Mutating a minibinder against a BrnT family toxin

The target was a BrnT family toxin from the Terrabacteria group: MVYTDIQQWRCLVYIESLEIDDHILDKIETKHGITFEEVEEACLSDRRHIRRSREGLYKLFSQTAAGRYVLVVLVYLGSGNWKVVTAREMTDMERRLYSKATGGE

The starting binder was: MSEEQRERRRKEVRRLFRELHVLAFKIWAKIKRRSATREDIEAFRREYEELRRRVSELPPGEVPEEDRARLARLLARVKALIEEAERQL

Backbone model:
């Protein structure tokens, strides 16, 4: 059942806590205009889409509460703990891919 | 105020933002999973009170008003999250 798969997914992949270095926090706000509140919203959203990337990195595609399309790059540290490597707005191509992955409209 | 003092203050404010955000996320994650325990809530309160004290110790007039207001809002958010988690018990 598709619903059951979604529930297993949530149990297997969850974010219990986030770490972030002070300089990354400063950089995402000053250079990318993304607040940590927006990162939190993106990470806890039911509409997030997570893909594995190279060398232990994960790309979390999501929307903030205000509907802003963001990409959060994460490293898994174990036991539900993750580290934020960077965050930025999605490109146009990424927005299209995200919309397809999350069911579109 | 010296440039060194200004830089130390900026770093302290950023550290407080970071620690409050980390706490807020941890509480919110427990709420979403409906998994907070009485022990979790007691620990969250201790962390909250310590951060509240550190914010209150920031020198008046030496922290931009925007930063002080943002810290106050974040403290209020953490407190509200603790209360929400407690209601789930």
């Amino acid at each position: 059942m598709v619903y059951t798969d979604i529930q297993q997914w949530r149990c297997l992949v969850y974010i219990e806590s986030l770490e972030i270095d002070d300089h990354i926090l400063d950089k995402i706000e000053t250079k990318h205009g993304i607040t940590f509140e927006e990162v939190e919203e993106a990470c806890l959203s039911d509409r997030r889409h997570i893909r594995r990337s190279r060398e232990g990195l994960y790309k979390l595609f999501s929307q903030t509460a205000a509907g802003r399309y963001v990409l959060v790059v994460l490293v898994y540290l174990g036991s539900g703990n993750w580290k934020v490597v960077t965050a930025r707005e999605m490109t146009d191509m990424e927005r299209r891919l995200y919309s397809k992955a999350t069911g579109g409209e | 105020m010296s440039e060194e003092q200004r830089e130390r203050r900026r770093k302290e404010v950023r550290r407080l933002f970071r620690e409050l955000h980390v706490l807020a996320f941890k509480i919110w994650a427990k709420i979403k999973r409906r998994s907070a325990t009485r022990e979790d809530i007691e620990a969250f309160r201790r962390e909250y009170e310590e951060l509240r004290r550190r914010v209150s110790e920031l020198p008046p007039g030496e922290v931009p008003e925007e930063d002080r207001a943002r810290l106050a809002r974040l403290l209020a958010r953490v407190k509200a999250l603790i209360e929400e988690a407690e209601r789930q018990l």

All structures here were computed rather than measured, and every verdict on binding was a prediction drawn from a modeled interface.

The first candidate, F25L, ranked far lower than the starting design, which served as the reference until a candidate outranked it. On the binder's first helix, F25 had rested against target I15, E16, S17, L18, E40, C43 and L44. With leucine, the binder could not be placed reliably, which suggested that a smaller aliphatic group could not cover this broad, partly hydrophobic patch.

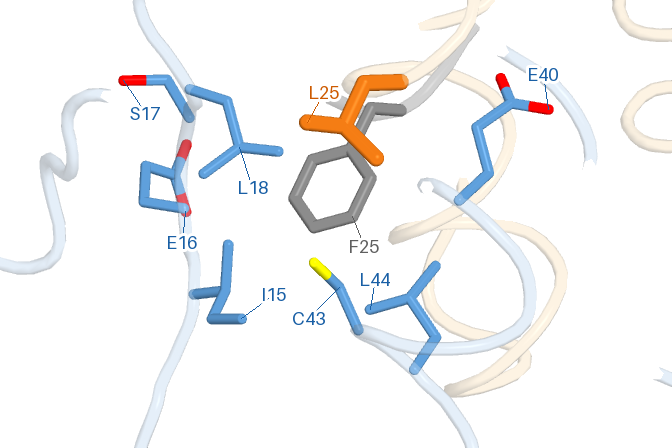
F25L beside target I15 to L18, E40, C43 and L44, with the old side chain gray, the new one orange and target residues blue. Throughout, dashed lines are the polar contacts of just the one model drawn; a bond that most other predictions lack is treated as absent in the text.

R18L was predicted to impair binding severely. Binder R18, about two turns earlier on that helix, had touched target I20 and formed a salt bridge with target D22, whereas the mutant had no dependable docking position. Leucine offered nonpolar surface but no charge, so the missing ion pair was a plausible cause.

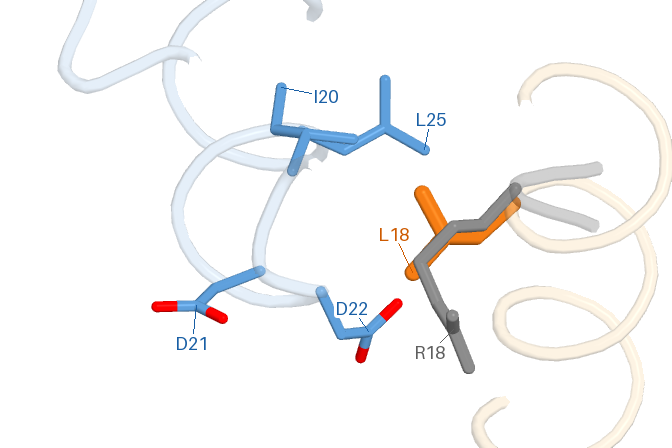
R18L with target I20, D21, D22 and L25.

F25H also ranked far worse, and its placement on the target was uncertain. Histidine retained a flat ring, but a smaller and more polar one, probably ill suited to the target I15, L18 and L44 that phenylalanine had contacted.

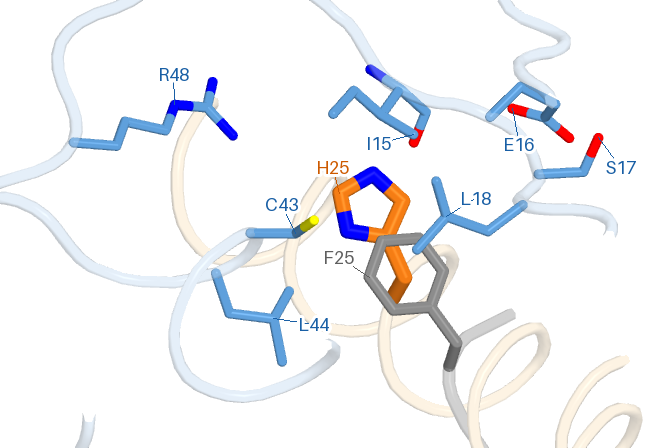
F25H with target I15 to L18, C43, L44 and R48.

For A29H, the prediction was strongly deleterious. Binder A29, one turn beyond F25, had sat against target E16, and no convincing complex emerged with histidine. The helix may have lain too close to the target there to admit a ring in place of a methyl group.

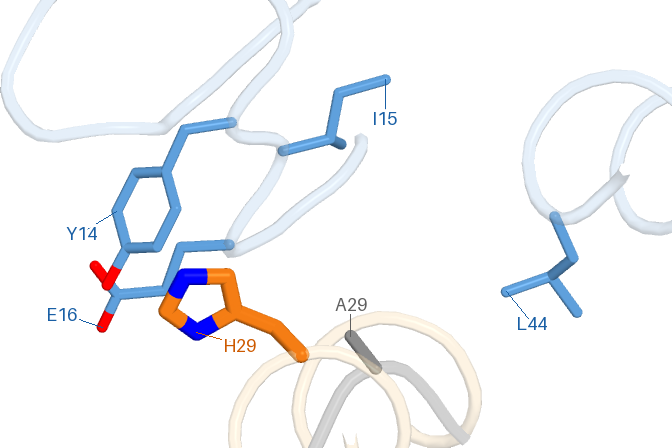
A29H with target Y14, I15, E16 and L44.

R33Y ranked higher and became the reference. Near the end of the binder's first helix, arginine had contacted only target Y14. Tyrosine lay along target loop residues Y14, I15 and E16 and hydrogen bonded to the backbone of I15. Its combination of a broad ring and a hydroxyl seemed to suit a loop offering both packing surface and an accessible peptide group.

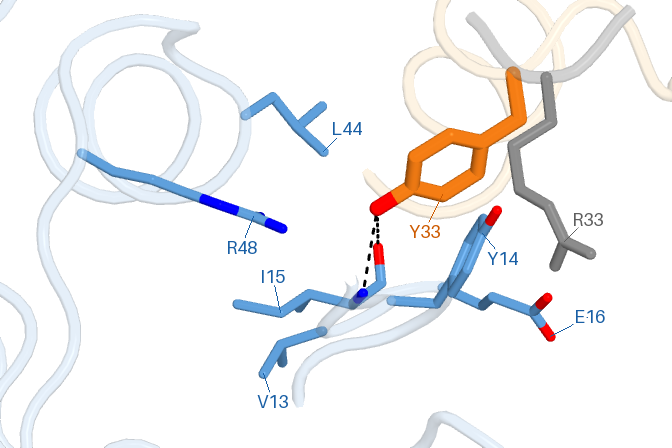
R33Y with target V13 to E16, L44 and R48.

F25L, tried again with Y33 in place, ranked far below the new reference. Once more, phenylalanine's extensive contacts gave way to an unreliable pose, so the better fit at the loop apparently could not compensate.

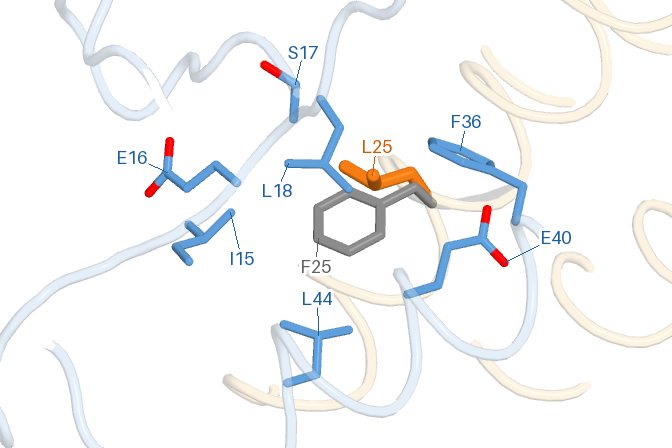
F25L laid onto the earlier design's pose, with target I15 to L18, F36, E40 and L44.

K26R was predicted to be neutral and was not kept. At this binder position both lysine and arginine leaned on target S17, consistent with an even exchange between long, positively charged side chains.

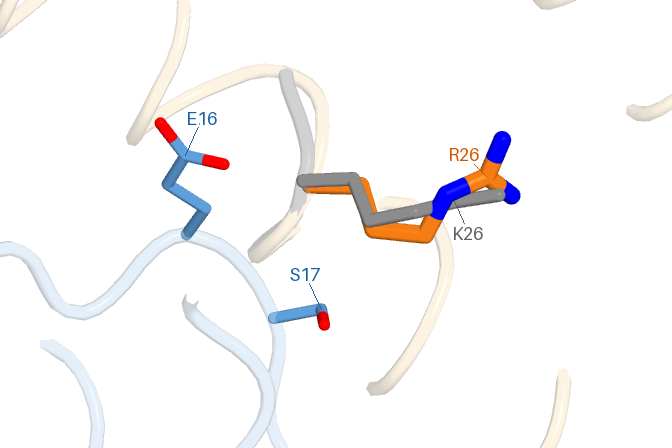
K26R with target E16 and S17.

V22T ranked lower. Binder V22, one turn before F25, had only grazed target L18, and threonine did the same. Elsewhere, binder R14 and H21 gained contacts with target D22 and E37, respectively, while binder Y33 lost its packing against target I15. That loss, or a hydroxyl placed beside a nonpolar side chain, may have outweighed the gains.

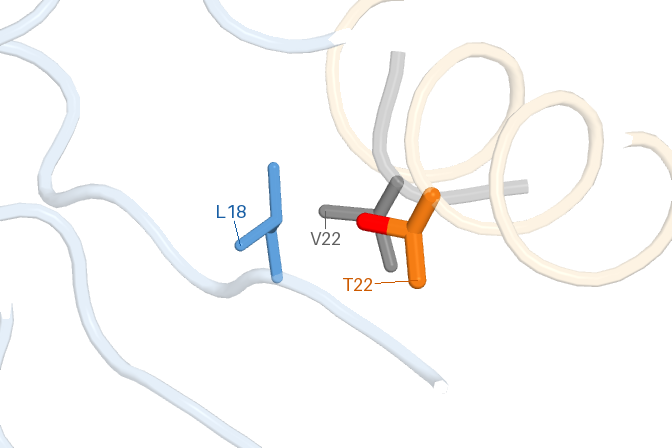
V22T with target L18.

V22L was predicted to improve binding greatly, and it joined R33Y in the reference. Where valine had scarcely reached target L18, leucine packed against target L18, E19 and F36. Binder R18 also gained contact with target L25 and binder H21 a hydrogen bond to target E40, although binder K26 left target S17. The longer hydrophobic side chain probably filled a gap between the target's strand and helix.

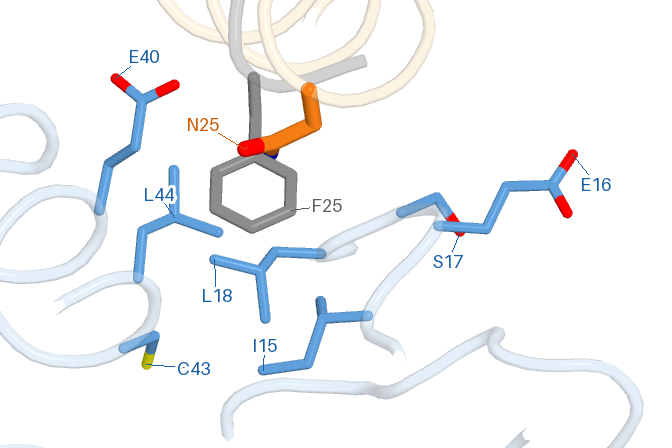
F25N with target I15 to L18, E40, C43 and L44.

Two other candidates had come between V22T and V22L, both compared with the reference carrying R33Y alone. F25N ranked far worse and gave no trustworthy pose, presumably because a small polar amide could not replace phenylalanine's broad packing. Y33H ranked worse. Histidine kept contact with target Y14 but lost target I15 and E16 and the backbone hydrogen bond, and binder K32 lost its hydrogen bond to the backbone of target L44. The shorter ring seemed unable to match tyrosine's reach.

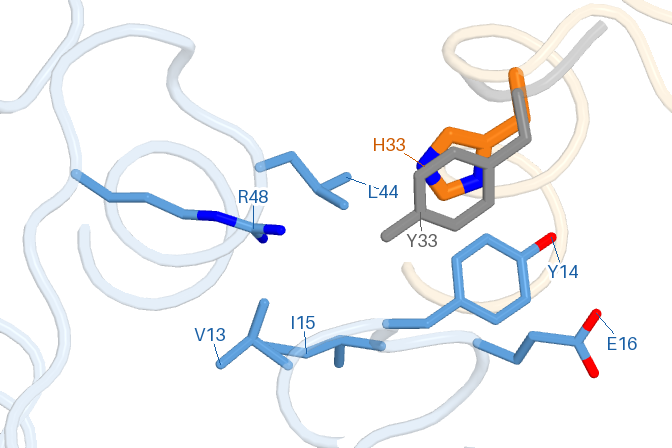
Y33H with target V13 to E16, L44 and R48.

Neither was kept, so the reference after V22L was R33Y+V22L.

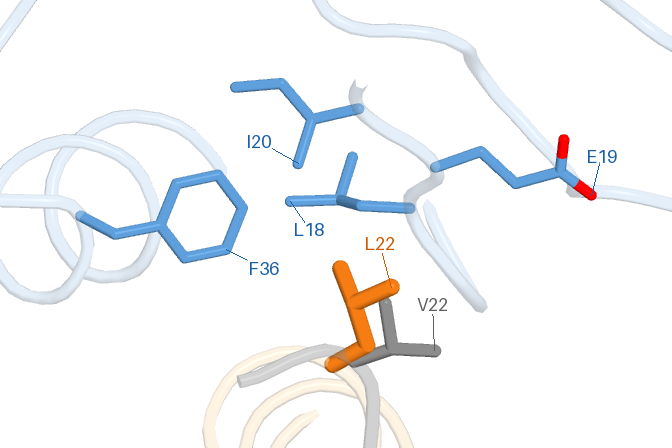
V22L with target L18, E19, I20 and F36.

A24K ranked worse than this reference. Binder A24 had only brushed target E40, and lysine formed a salt bridge with it, while binder K26 regained target S17. On the binder's third helix, however, R77 lost its salt bridge with target E40 and its packing against target E37, and R70 lost its salt bridge with target E29. The new charge appeared to compete for an acid that already had a partner.

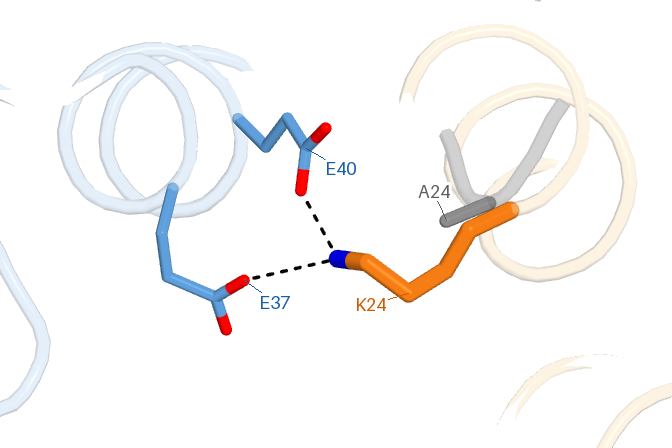
A24K with target E37 and E40.

W28N left the ranking essentially unchanged and was not adopted. Binder W28, on the first helix, had covered target E40, E41 and L44. Asparagine touched only E40 and hydrogen bonded to it, while binder H21 lost its own bond to that residue. The new polar contact may have offset the lost packing, and the large indole did not seem essential.

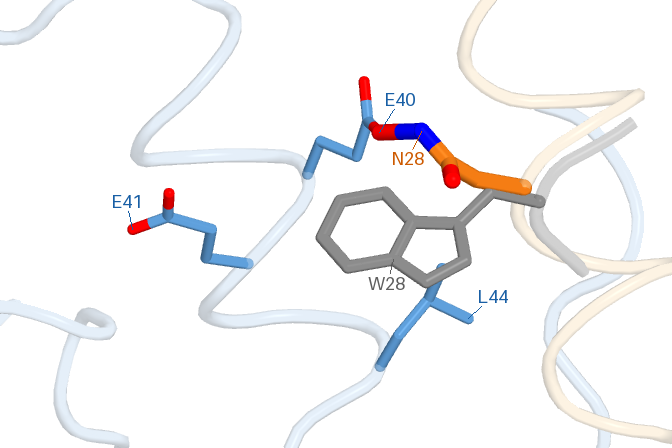
W28N with target E40, E41 and L44.

H21Q was predicted to be highly deleterious. Glutamine still met target F36 but lacked histidine's hydrogen bond to target E40. Binder R18 lost packing against target I20 and D22, and binder L22 against target E19, although binder K26 and A29 picked up target S17 and L44, respectively. Since W28N had shed the same hydrogen bond at no evident cost, the histidine ring more likely mattered for seating this stretch of helix.

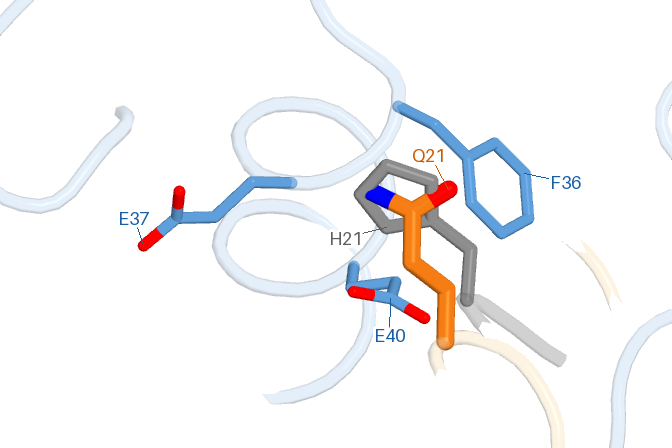
H21Q with target F36, E37 and E40.

With K26I, the design ranked lower. In this reference binder K26 barely reached target E16, whereas isoleucine packed against target S17. The contacts did not explain the decline, although removing a positive charge near an acidic target surface would fit the earlier tolerance of arginine.

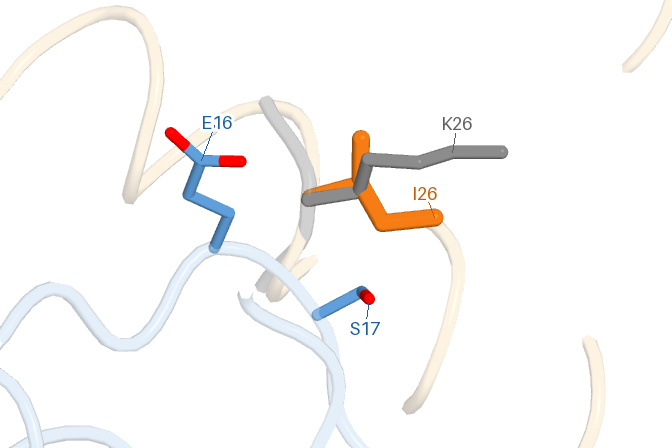
K26I with target E16 and S17.

L22G ranked far worse. Glycine made no lasting contact where leucine had engaged target L18, E19 and F36. Binder R18 and Y33 also lost packing against target L25 and E16, respectively, and binder R77 lost a salt bridge with target E37. Together with valine and threonine, this pointed to a need for hydrophobic reach at position 22, and glycine may also have destabilized the helix.

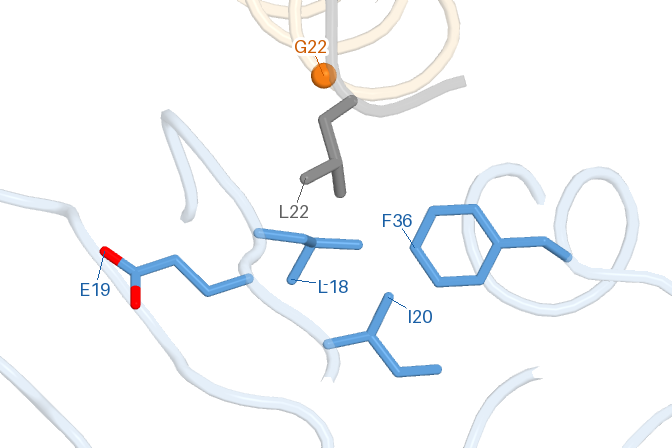
L22G with target L18, E19, I20 and F36.

W28H was predicted to be beneficial and was kept. Histidine gave up tryptophan's contact with target E41 but hydrogen bonded to target E40 while still packing against E40 and L44. Binder A29 gained contact with target L44, whereas binder H21 lost its bond to target E40 and binder R77 its packing against target E37. Histidine plausibly combined the polar bond seen with asparagine and the L44 contact seen with tryptophan.

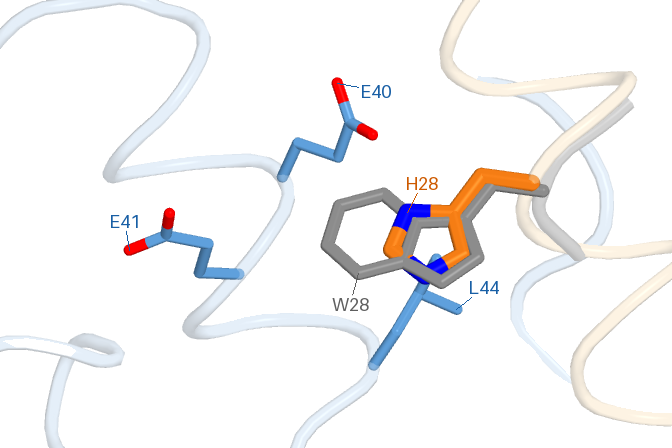
W28H with target E40, E41 and L44.

The best design overall, V22L+W28H+R33Y, ranked far above the start and had a confidently predicted interface: MSEEQRERRRKEVRRLFRELHLLAFKIHAKIKYRSATREDIEAFRREYEELRRRVSELPPGEVPEEDRARLARLLARVKALIEEAERQL

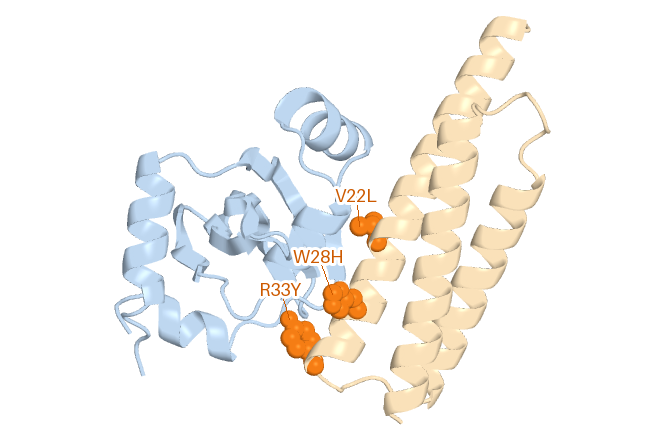
The final complex, with the target pale blue, the binder pale orange and the side chains of V22L+W28H+R33Y as orange spheres.

The predictions favored a binder whose first helix carried a hydrophobic center, with phenylalanine at 25 against target I15, L18 and L44, and leucine at 22 reaching target L18 and F36. Around it, they favored histidine at 21 against target F36, histidine at 28 for both target E40 and L44, a small residue at 29, and tyrosine at 33 along the target's Y14 to E16 loop. Binder R18, K32, R70 and R77 paired with target D22, D46, E29 and E40, respectively, although only R18 among these was tested by mutation. The predictions disfavored smaller or more polar residues at 22 and 25, glutamine at 21, histidine at 29 or 33, hydrophobic replacements for the positive charges at 18 and 26, and a lysine at 24 that could compete for target E40.